# Substitutions in a nanobody directed at translation initiation factor 2 subunit alpha

The target is translation initiation factor 2 subunit alpha from Candidatus Altarchaeota.

Target sequence: MAEETEDEYPRAGELVLGTVESIFKQGAFITLDEYGGKRGMLHLSEISLKWVRNIRDYVREGQKVVLLVLRVNPQRGHIDLSLRRVTEAQRKEKLQEIKQKQRAKKLLELLKMELSLSANDIDTIEKEMLKKFDSVYEALEAIAVDNSSLDELKINEKWKPALLNLIKKSIKPPFVNVTGYVELKSYESNGINIIKESLKRIKNYKTECDIDVTYISAPLYRIKVRARDYKSAERVLRNSAEDGIAYVRKHNGEGEFYRKLDSKEK

Starting nanobody, numbered sequentially along its chain: EVQLLESGGGEVQPGGSLRLSCAASGFTFSRSNMHWYRQAPGKQREWVSTIRRSGPTGYAESVKGRFTISRDNAKNTLYLQMSSLRAEDTAVYYCARIRGAYRGLSVWGQGTLVTVKP

This is the structural model for those sequences.
């Protein structure tokens, strides 16, 4: 088929951000900010399942809205949109994606200025990130969480120190979690109190990380450590577990640390 | 290299069921929105269903209530459970990773044929 246009269009099933351009009897025209200002149609039936007396109670000119693309006809330039089929979870996720994209773009513009890179250099960096990650922002976030991810990026090695520095200044990594397990056994007449104190020592281990200890089944307990990087989380997991194990052993008990339950044969 | 490989297609009677699978590799599957599309003979490729990385799902009106999209992030596998199949469901089914503003990086599988015989 040779009727394909040169301009990029969204695909059916995508969520898009649009601006309400104009409102009329049967719906609204929406300018698609992400697609060069291409124009979509939000039909009245796609605003609400309920009877709509006044469309302006649901949308207003200039409003930013998240919409689902239902159908696209590039030959005619028709894009059919839905508001009512977008869940609150989908809307929030899309808006967060847009914010993250803007932050990633700003970071890469700063890198471009700092290193006097060309537009092609930035394009290369983005393409290399997108080979493994869903978005440029997710790549930046992964590097913030685990700096070794940067070593795997196939870009000019001279750029990597500046990129890492900008990531550290601009991207606060999400929290990461690591999970481990302890077996704690006591043979003393006050063994319940010994185990409780051991678990208290694990939970209250002095750290900036969050530690959560939960009961699985005697003698097994789960330790979950929440931190801003895996290295810190792993260190705290092992050290807090060892502190609790040491306490139980000091009181004539037994303790063992495991990273995974399905390989816990020992 | 990003790869998507569909399987599970075949012939089925009207009202029957099939389960399609899509094995994914070369990208972080658990953080990707994944889609099913289909293309009937002589027709344009149409959207069938989406599952977003955070879990929310969406369906084309023609399949809603009959098809269920799901994923297993541990196995890097996307699924489409199809029930109450109709003749108009006959198509090549494709799994896809659609990249929105990075449209040139979208990846498609080779497709799996589903035929609903009258």
């Amino acid at each position: 088929m040779a009727e394909e246009t040169e301009d990029e269009y969204p695909r059916a099933g995508e969520l898009v951000l649009g601006t309400v351009e104009s409102i009329f009897k049967q719906g609204a025209f929406i300018t698609l900010d992400e697609y060069g200002g291409k124009r979509g149609m939000l039909h009245l039936s796609e605003i609400s399942l309920k009877w709509v007396r006044n469309i302006r109670d649901y949308v207003r000119e200039g409003q930013k809205v998240v919409l689902l693309v239902l159908r696209v006809n590039p030959q005619r330039g028709h894009i059919d949109l839905s508001l009512r089929r977008v869940t609150e979870a989908q809307r929030k996720e899309k808006l967060q994606e847009i914010k993250q994209k803007q932050r990633a773009k700003k970071l890469l513009e700063l890198l471009k200025m700092e290193l006097s890179l060309s537009a092609n250099d930035i394009d290369t960096i983005e393409k290399e990130m997108l080979k493994k990650f869903d978005s440029v922002y997710e790549a930046l976030e992964a590097i913030a969480v685990d700096n070794s991810s940067l070593d795997e990026l196939k870009i000019n090695e001279k750029w990597k120190p500046a990129l890492l520095n900008l990531i550290k200044k601009s991207i606060k990594p999400p929290f990461v979690n690591v999970t481990g397990y302890v077996e704690l056994k006591s043979y003393e007449s006050n063994g319940i109190n010994i185990i409780k104190e051991s678990l208290k020592r694990i939970k209250n281990y002095k750290t900036e990380c969050d530690i959560d200890v939960t009961y699985i089944s005697a003698p097994l307990y789960r330790i979950k450590v929440r931190a801003r990087d895996y290295k810190s989380a792993e260190r705290v997991l092992r050290n807090s577990a060892e502190d609790g194990i040491a306490y139980v052993r000091k009181h004539n008990g037994e303790g063992e640390f495991y990273r995974k339950l399905d390989s816990k044969e020992k | 290299e990003v790869q998507l490989l569909e399987s599970g297609g075949g012939e089925v009677q009207p009202g029957g069921s099939l389960r399609l699978s899509c094995a994914a590799s070369g990208f972080t599957f658990s953080r990707s929105n994944m889609h099913w599309y289909r293309q009937a003979p002589g027709k344009q490729r149409e959207w069938v269903s989406t599952i977003r990385r955070s879990g929310p799902t969406g369906y084309a009106e023609s399949v809603k209530g009959r098809f269920t999209i799901s994923r297993d992030n541990a196995k890097n596998t996307l699924y489409l459970q199809m029930s109450s199949l109709r003749a108009e469901d006959t198509a090549v089914y494709y799994c896809a990773r659609i990249r929105g503003a990075y449209r040139g990086l979208s990846v498609w599988g080779q497709g799996t044929l589903v035929t609903v015989k009258p």

All structures and binding outcomes described here come from prediction, and none has been measured.

(1) Changing binder leucine 105 to lysine, in CDR3, gives a large predicted gain, and this variant replaces the starting design as the reference. The leucine rests against target Leu130, whereas the lysine has no lasting partner. Elsewhere, binder Ala101 gains contacts with target Glu34 and Tyr35, and binder Arg103 forms a salt bridge with target Asp123, while polar links to target Glu14, Phe133 and Asp134 are lost. The benefit therefore seems indirect, perhaps arising from a resettling of CDR3.

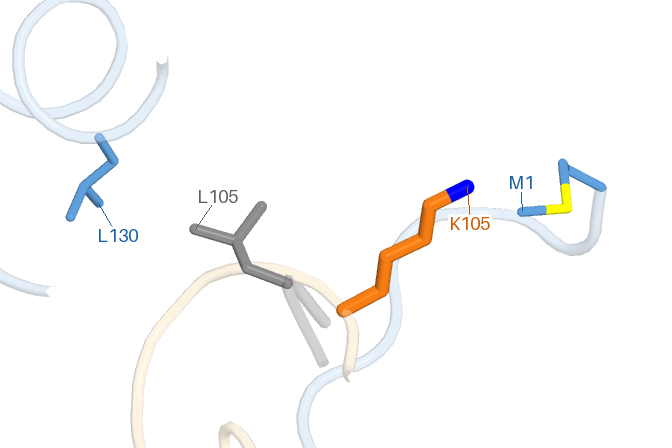
Leucine 105 to lysine, with the old side chain in gray, the new one in orange, and target Met1 and Leu130 in blue. In every panel, a dashed line is a polar contact in that particular model; the description keeps to bonds found in a majority of the models.

(2) With arginine 31 to aspartate, in CDR1, predicted binding is far weaker. The arginine lies against target Glu138 and pairs with target Glu141, but the variant cannot be placed reliably on the target. A carboxylate facing these glutamates probably turns attraction into repulsion.

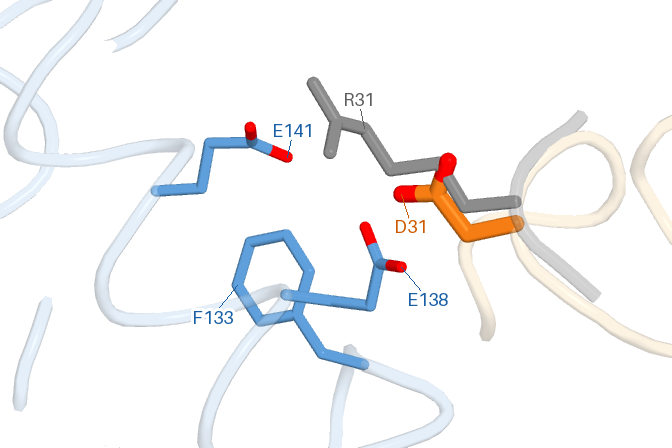
Arginine 31 to aspartate, with target Phe133, Glu138 and Glu141.

(3) Arginine 99 to lysine, in CDR3, leaves predicted binding essentially unchanged and is not adopted. The arginine donates a hydrogen bond to the backbone of target Asp134, while the lysine makes no persistent contact. That bond appears dispensable, at least when the positive charge is preserved.

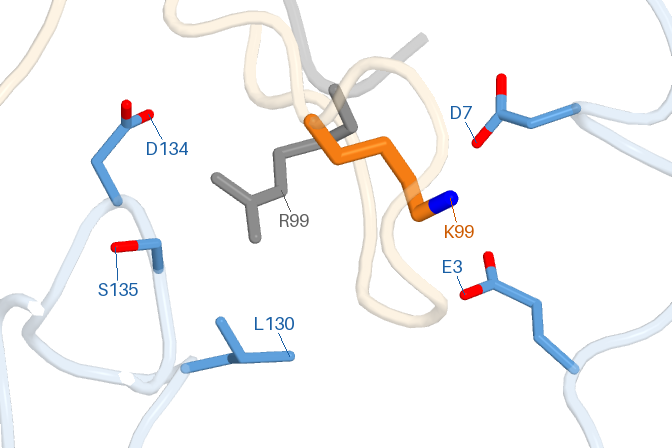
Arginine 99 to lysine, with target Leu130, Asp134 and Ser135 among the residues shown.

(4) A variant combining arginine 31 to leucine, arginine 53 to glutamate and arginine 99 to threonine is far inferior by the score. In the reference, CDR2 Arg53 hydrogen-bonds to target Gln100 and pairs with target Glu138, while the other two arginines engage target Glu141 and Asp134. No dependable binding mode emerges for the variant. Stripping positive charge from all three loops plausibly suits this acidic surface poorly, although no single substitution can be blamed.

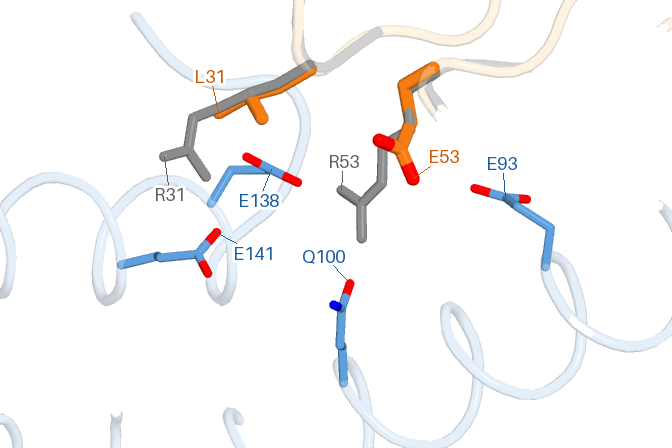
Arginine 31 to leucine and arginine 53 to glutamate, superimposed on the earlier pose with target Glu93, Gln100, Glu138 and Glu141.

(5) Tyrosine 102 to glycine, in CDR3, is about level by the score, so the reference stands. The ring leans on target Glu97 and Lys101; without it, the binder shifts and the glycine backbone hydrogen-bonds to target Glu8. Binder Arg103 loses its salt bridges to target Asp123 and Glu126 and approaches the like charge of target Lys101, while binder Ala101 leaves target Glu34. This part of the loop apparently tolerates more than one arrangement.

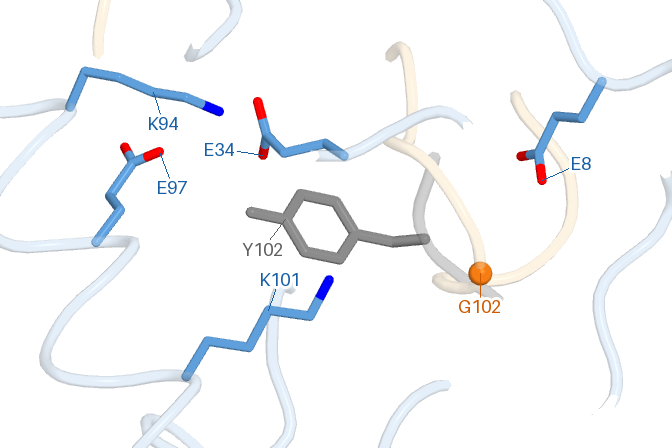
Tyrosine 102 to glycine, with target residues including Glu8, Glu97 and Lys101.

(6) The variant carrying threonine 28 to alanine, in CDR1, is predicted to bind better and becomes the reference. Threonine only grazes target Lys132 and Phe133, whereas alanine makes a main-chain hydrogen bond with the former and sits against the latter. Binder Phe27 now meets target Lys132, and binder Arg31 moves its packing from target Glu138 to Phe133 and Ala142. The smaller, unbranched side chain may let CDR1 settle closer.

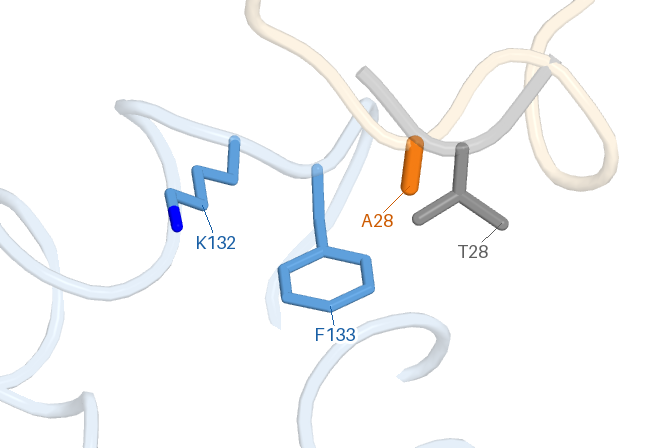
Threonine 28 to alanine, with target Lys132 and Phe133.

(7) Arginine 52 to aspartate, in CDR2, brings a large predicted loss. The arginine lies along target Leu15 and Glu93 and forms salt bridges with target Glu93 and Glu97. The variant's position on the target is uncertain, but a short acidic side chain would be expected to forfeit the packing and repel both glutamates.

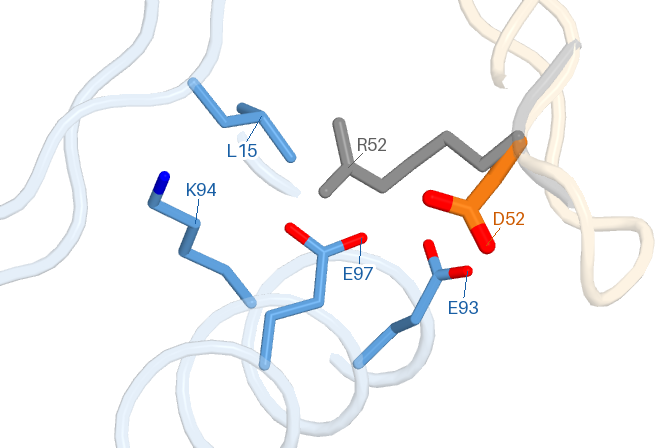
Arginine 52 to aspartate, overlaid on the earlier pose with target Leu15, Glu93, Lys94 and Glu97.

(8) After proline 56 to serine, also in CDR2, predicted binding is weaker. The proline ring nestles against target Ala89 and Glu93, and the serine exchanges this for a hydrogen bond to that glutamate. Binder Arg103 also comes near the positive charge of target Lys127. In this setting, the new bond seems not to repay the lost packing.

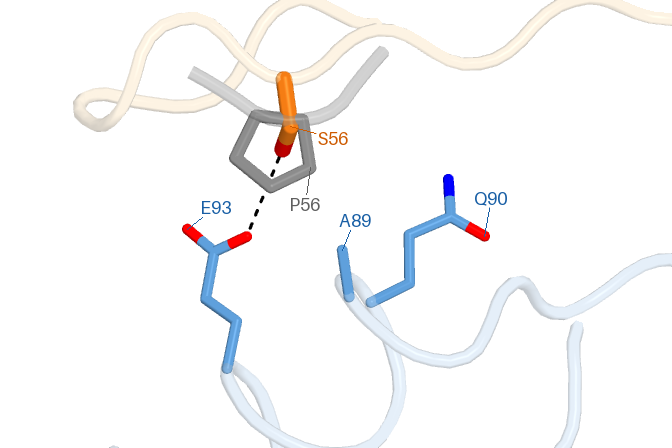
Proline 56 to serine, with target Ala89, Gln90 and Glu93.

(9) Together, arginine 31 to tyrosine, proline 56 to serine and alanine 101 to glycine yield a variant predicted to bind worse. Binder Tyr31 covers target Phe133, Glu138 and Ala142 but lacks the arginine's salt bridges to target Glu138 and Glu141. The serine again bonds to target Glu93, and the glycine keeps a backbone bond to target Tyr35 without the alanine's packing. Binder Arg53 also trades target Glu97 and Glu138 for Glu141. Since the serine is unfavorable alone, the cost of the other substitutions is unresolved.

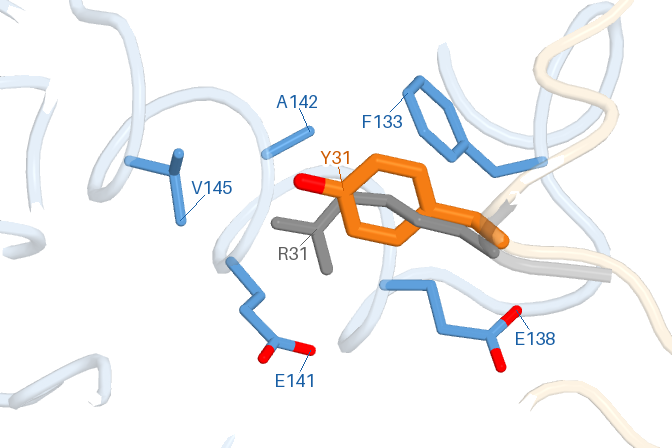
Arginine 31 to tyrosine, with target Phe133, Glu138, Glu141, Ala142 and Val145.

(10) Arginine 97 to glutamine, alanine 101 to histidine and lysine 105 to glutamate, all in CDR3, make predicted binding much weaker. In the reference, binder Arg97 bonds to the backbone of target Leu130, Lys131 and Phe133 and pairs with target Asp134. The alanine fits against target Tyr35, and the lysine has no regular partner. The variant yields no trustworthy complex. Loss of the arginine's network is a plausible cause, but the histidine's bulk or the added negative charge could also matter.

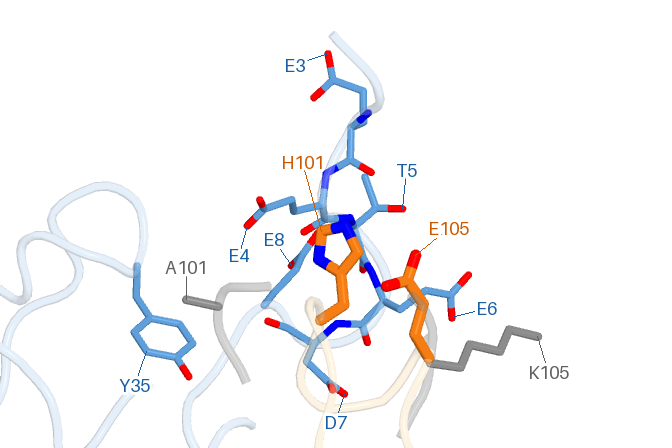
Alanine 101 to histidine and lysine 105 to glutamate, placed on the earlier pose with target Glu3 through Glu8 and Tyr35.

(11) Arginine 52 to histidine is inferior by the score. The histidine still touches target Glu93 and hydrogen-bonds to target Glu97, but both salt bridges and the contact with target Leu15 disappear. Taken with the more damaging aspartate, this shorter, mostly neutral residue suggests that the site rewards both reach and positive charge.

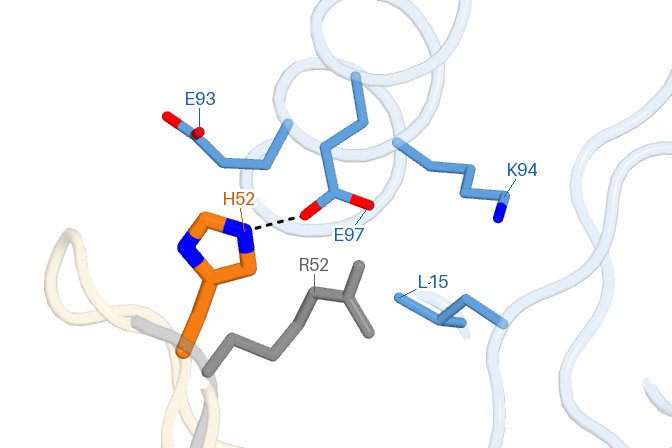
Arginine 52 to histidine, with target Leu15, Glu93, Lys94 and Glu97.

(12) The combination of proline 56 to serine, glycine 58 to leucine and tyrosine 102 to glycine is superior by the score and becomes the reference. In CDR2, Gly58 hardly reaches target Gln90, whereas Leu58 lies against target Leu15, Leu68 and Gln90. The serine now bonds to target Gln90, and binder Thr50 to the backbone of target Gly13. Removing the tyrosine sacrifices contacts with target Lys101 and Ser135; binder Arg52 also loses its packing with target Glu93, and binder Ala101 its bond to target Tyr35. The leucine's hydrophobic contacts offer a plausible explanation, since the serine alone is unfavorable and the glycine neutral in an earlier reference, but no variant isolates it.

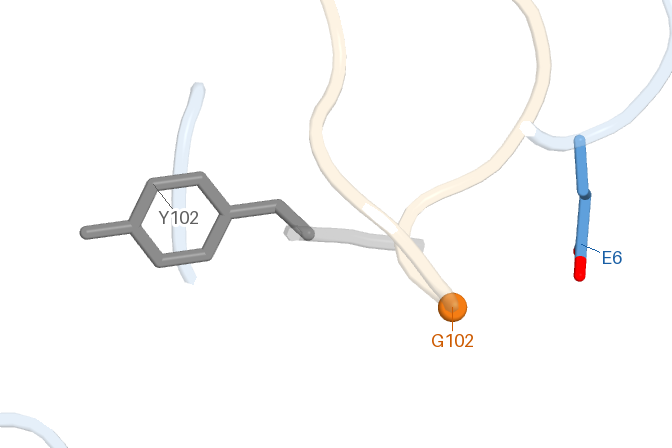
Tyrosine 102 to glycine, with the old binder superimposed on the new pose and target Glu6 shown.

(13) Glycine 26 to aspartate, in CDR1, makes no appreciable predicted difference and is not retained. The glycine skims target Lys131 and Lys132, and the aspartate only brushes the latter. No salt bridge forms, which may be why the added charge achieves little.

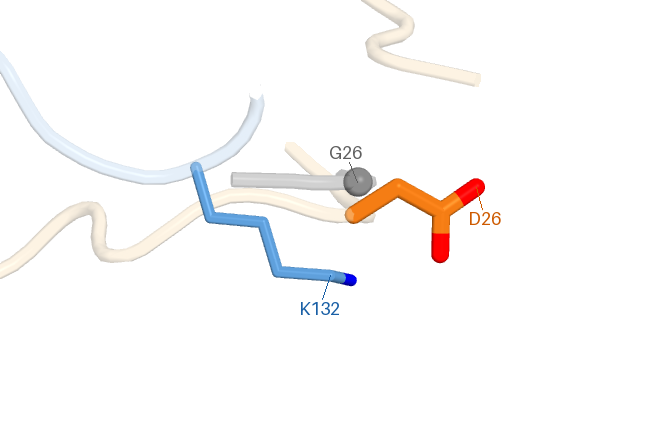
Glycine 26 to aspartate, with target Lys132.

(14) Serine 56 to lysine, isoleucine 98 to glutamine and lysine 105 to arginine together produce a large predicted loss. Binder Lys56 rests on target Ala89, giving up the serine's bond to target Gln90. In CDR3, the isoleucine's packing against target Arg11 and Glu14 gives way to marginal contacts, and the new arginine scarcely reaches target Glu4. Binder Thr50 and Leu58 also part from target Gly13 and Leu15, respectively. Both loops seem to fit less closely, though the individual effects cannot be separated.

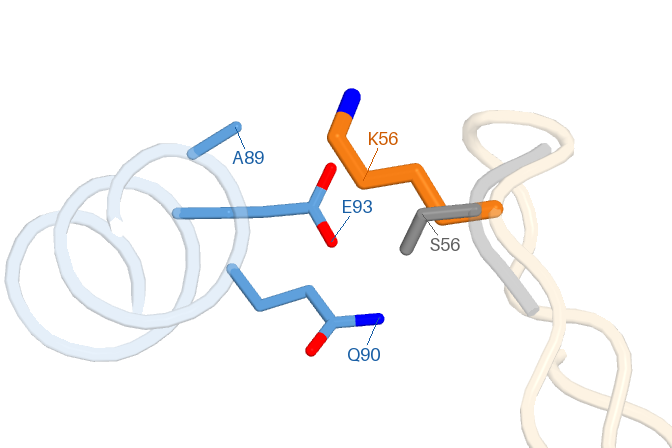
Serine 56 to lysine, with target Ala89, Gln90 and Glu93.

(15) With serine 54 to lysine, leucine 58 to tyrosine and glycine 100 to tyrosine, the binder is predicted to bind far worse. It adopts a different pose, in which CDR2 position 54 leaves target Glu93 for Glu8 and Tyr35, and position 58 moves from target Leu15, Leu68 and Gln90 to Leu130 and Lys131. In CDR3, the glycine's faint contact with target Glu14 and Tyr35 is replaced by tyrosine contacts around target Phe133. The larger side chains may not fit the earlier arrangement, and the new contacts apparently do not compensate.

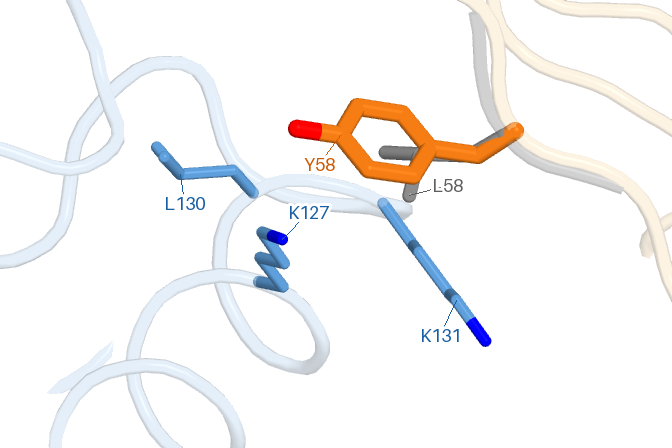
Leucine 58 to tyrosine, with the old binder overlaid on the new pose beside target Lys127, Leu130 and Lys131.

The best design overall is variant 12, which has a confidently modelled interface and is predicted to bind far better than the starting nanobody. It carries threonine 28 to alanine, proline 56 to serine, glycine 58 to leucine, tyrosine 102 to glycine and leucine 105 to lysine.

Final sequence: EVQLLESGGGEVQPGGSLRLSCAASGFAFSRSNMHWYRQAPGKQREWVSTIRRSGSTLYAESVKGRFTISRDNAKNTLYLQMSSLRAEDTAVYYCARIRGAGRGKSVWGQGTLVTVKP

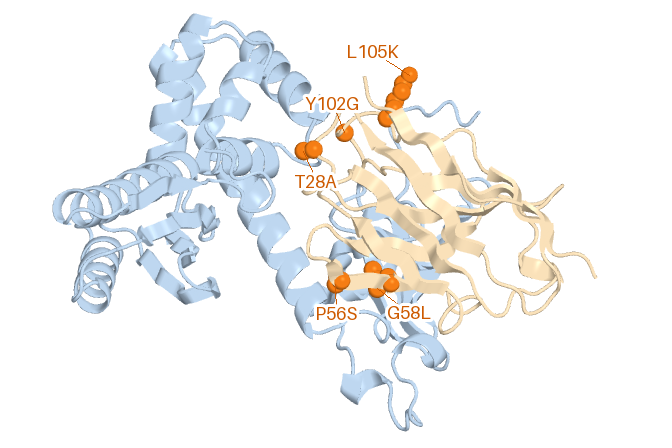
The whole final complex, with the target in pale blue, the binder in pale orange, and side chains that differ from the start as orange spheres.

The predictions favor a binder that meets this target's acidic residues with arginines. The clearest cases are binder Arg31, facing target Glu138 and Glu141, and binder Arg52, facing target Glu93 and Glu97. Binder Arg53 and Arg97 pair with target Glu138 and Asp134, respectively, though they are altered only in combinations. Packing comes from binder Leu58 on target Leu15 and Leu68, and binder Ile98 on target Arg11 and Glu14. Framework Tyr37, Trp47, Glu61 and Trp108 add contacts whose importance is untested.

On the binder, the predictions also prefer a small alanine at 28 and lysine over leucine at 105, and they favor serine at 56 only alongside Leu58 and Gly102. Positions 26, 99 and 102 tolerate the single substitutions tried. The changes to avoid are acidic residues at 31 or 52, histidine at 52, and combinations that remove the salt-bridging arginines, make position 98 polar, or crowd positions 54, 58 and 100 with large side chains.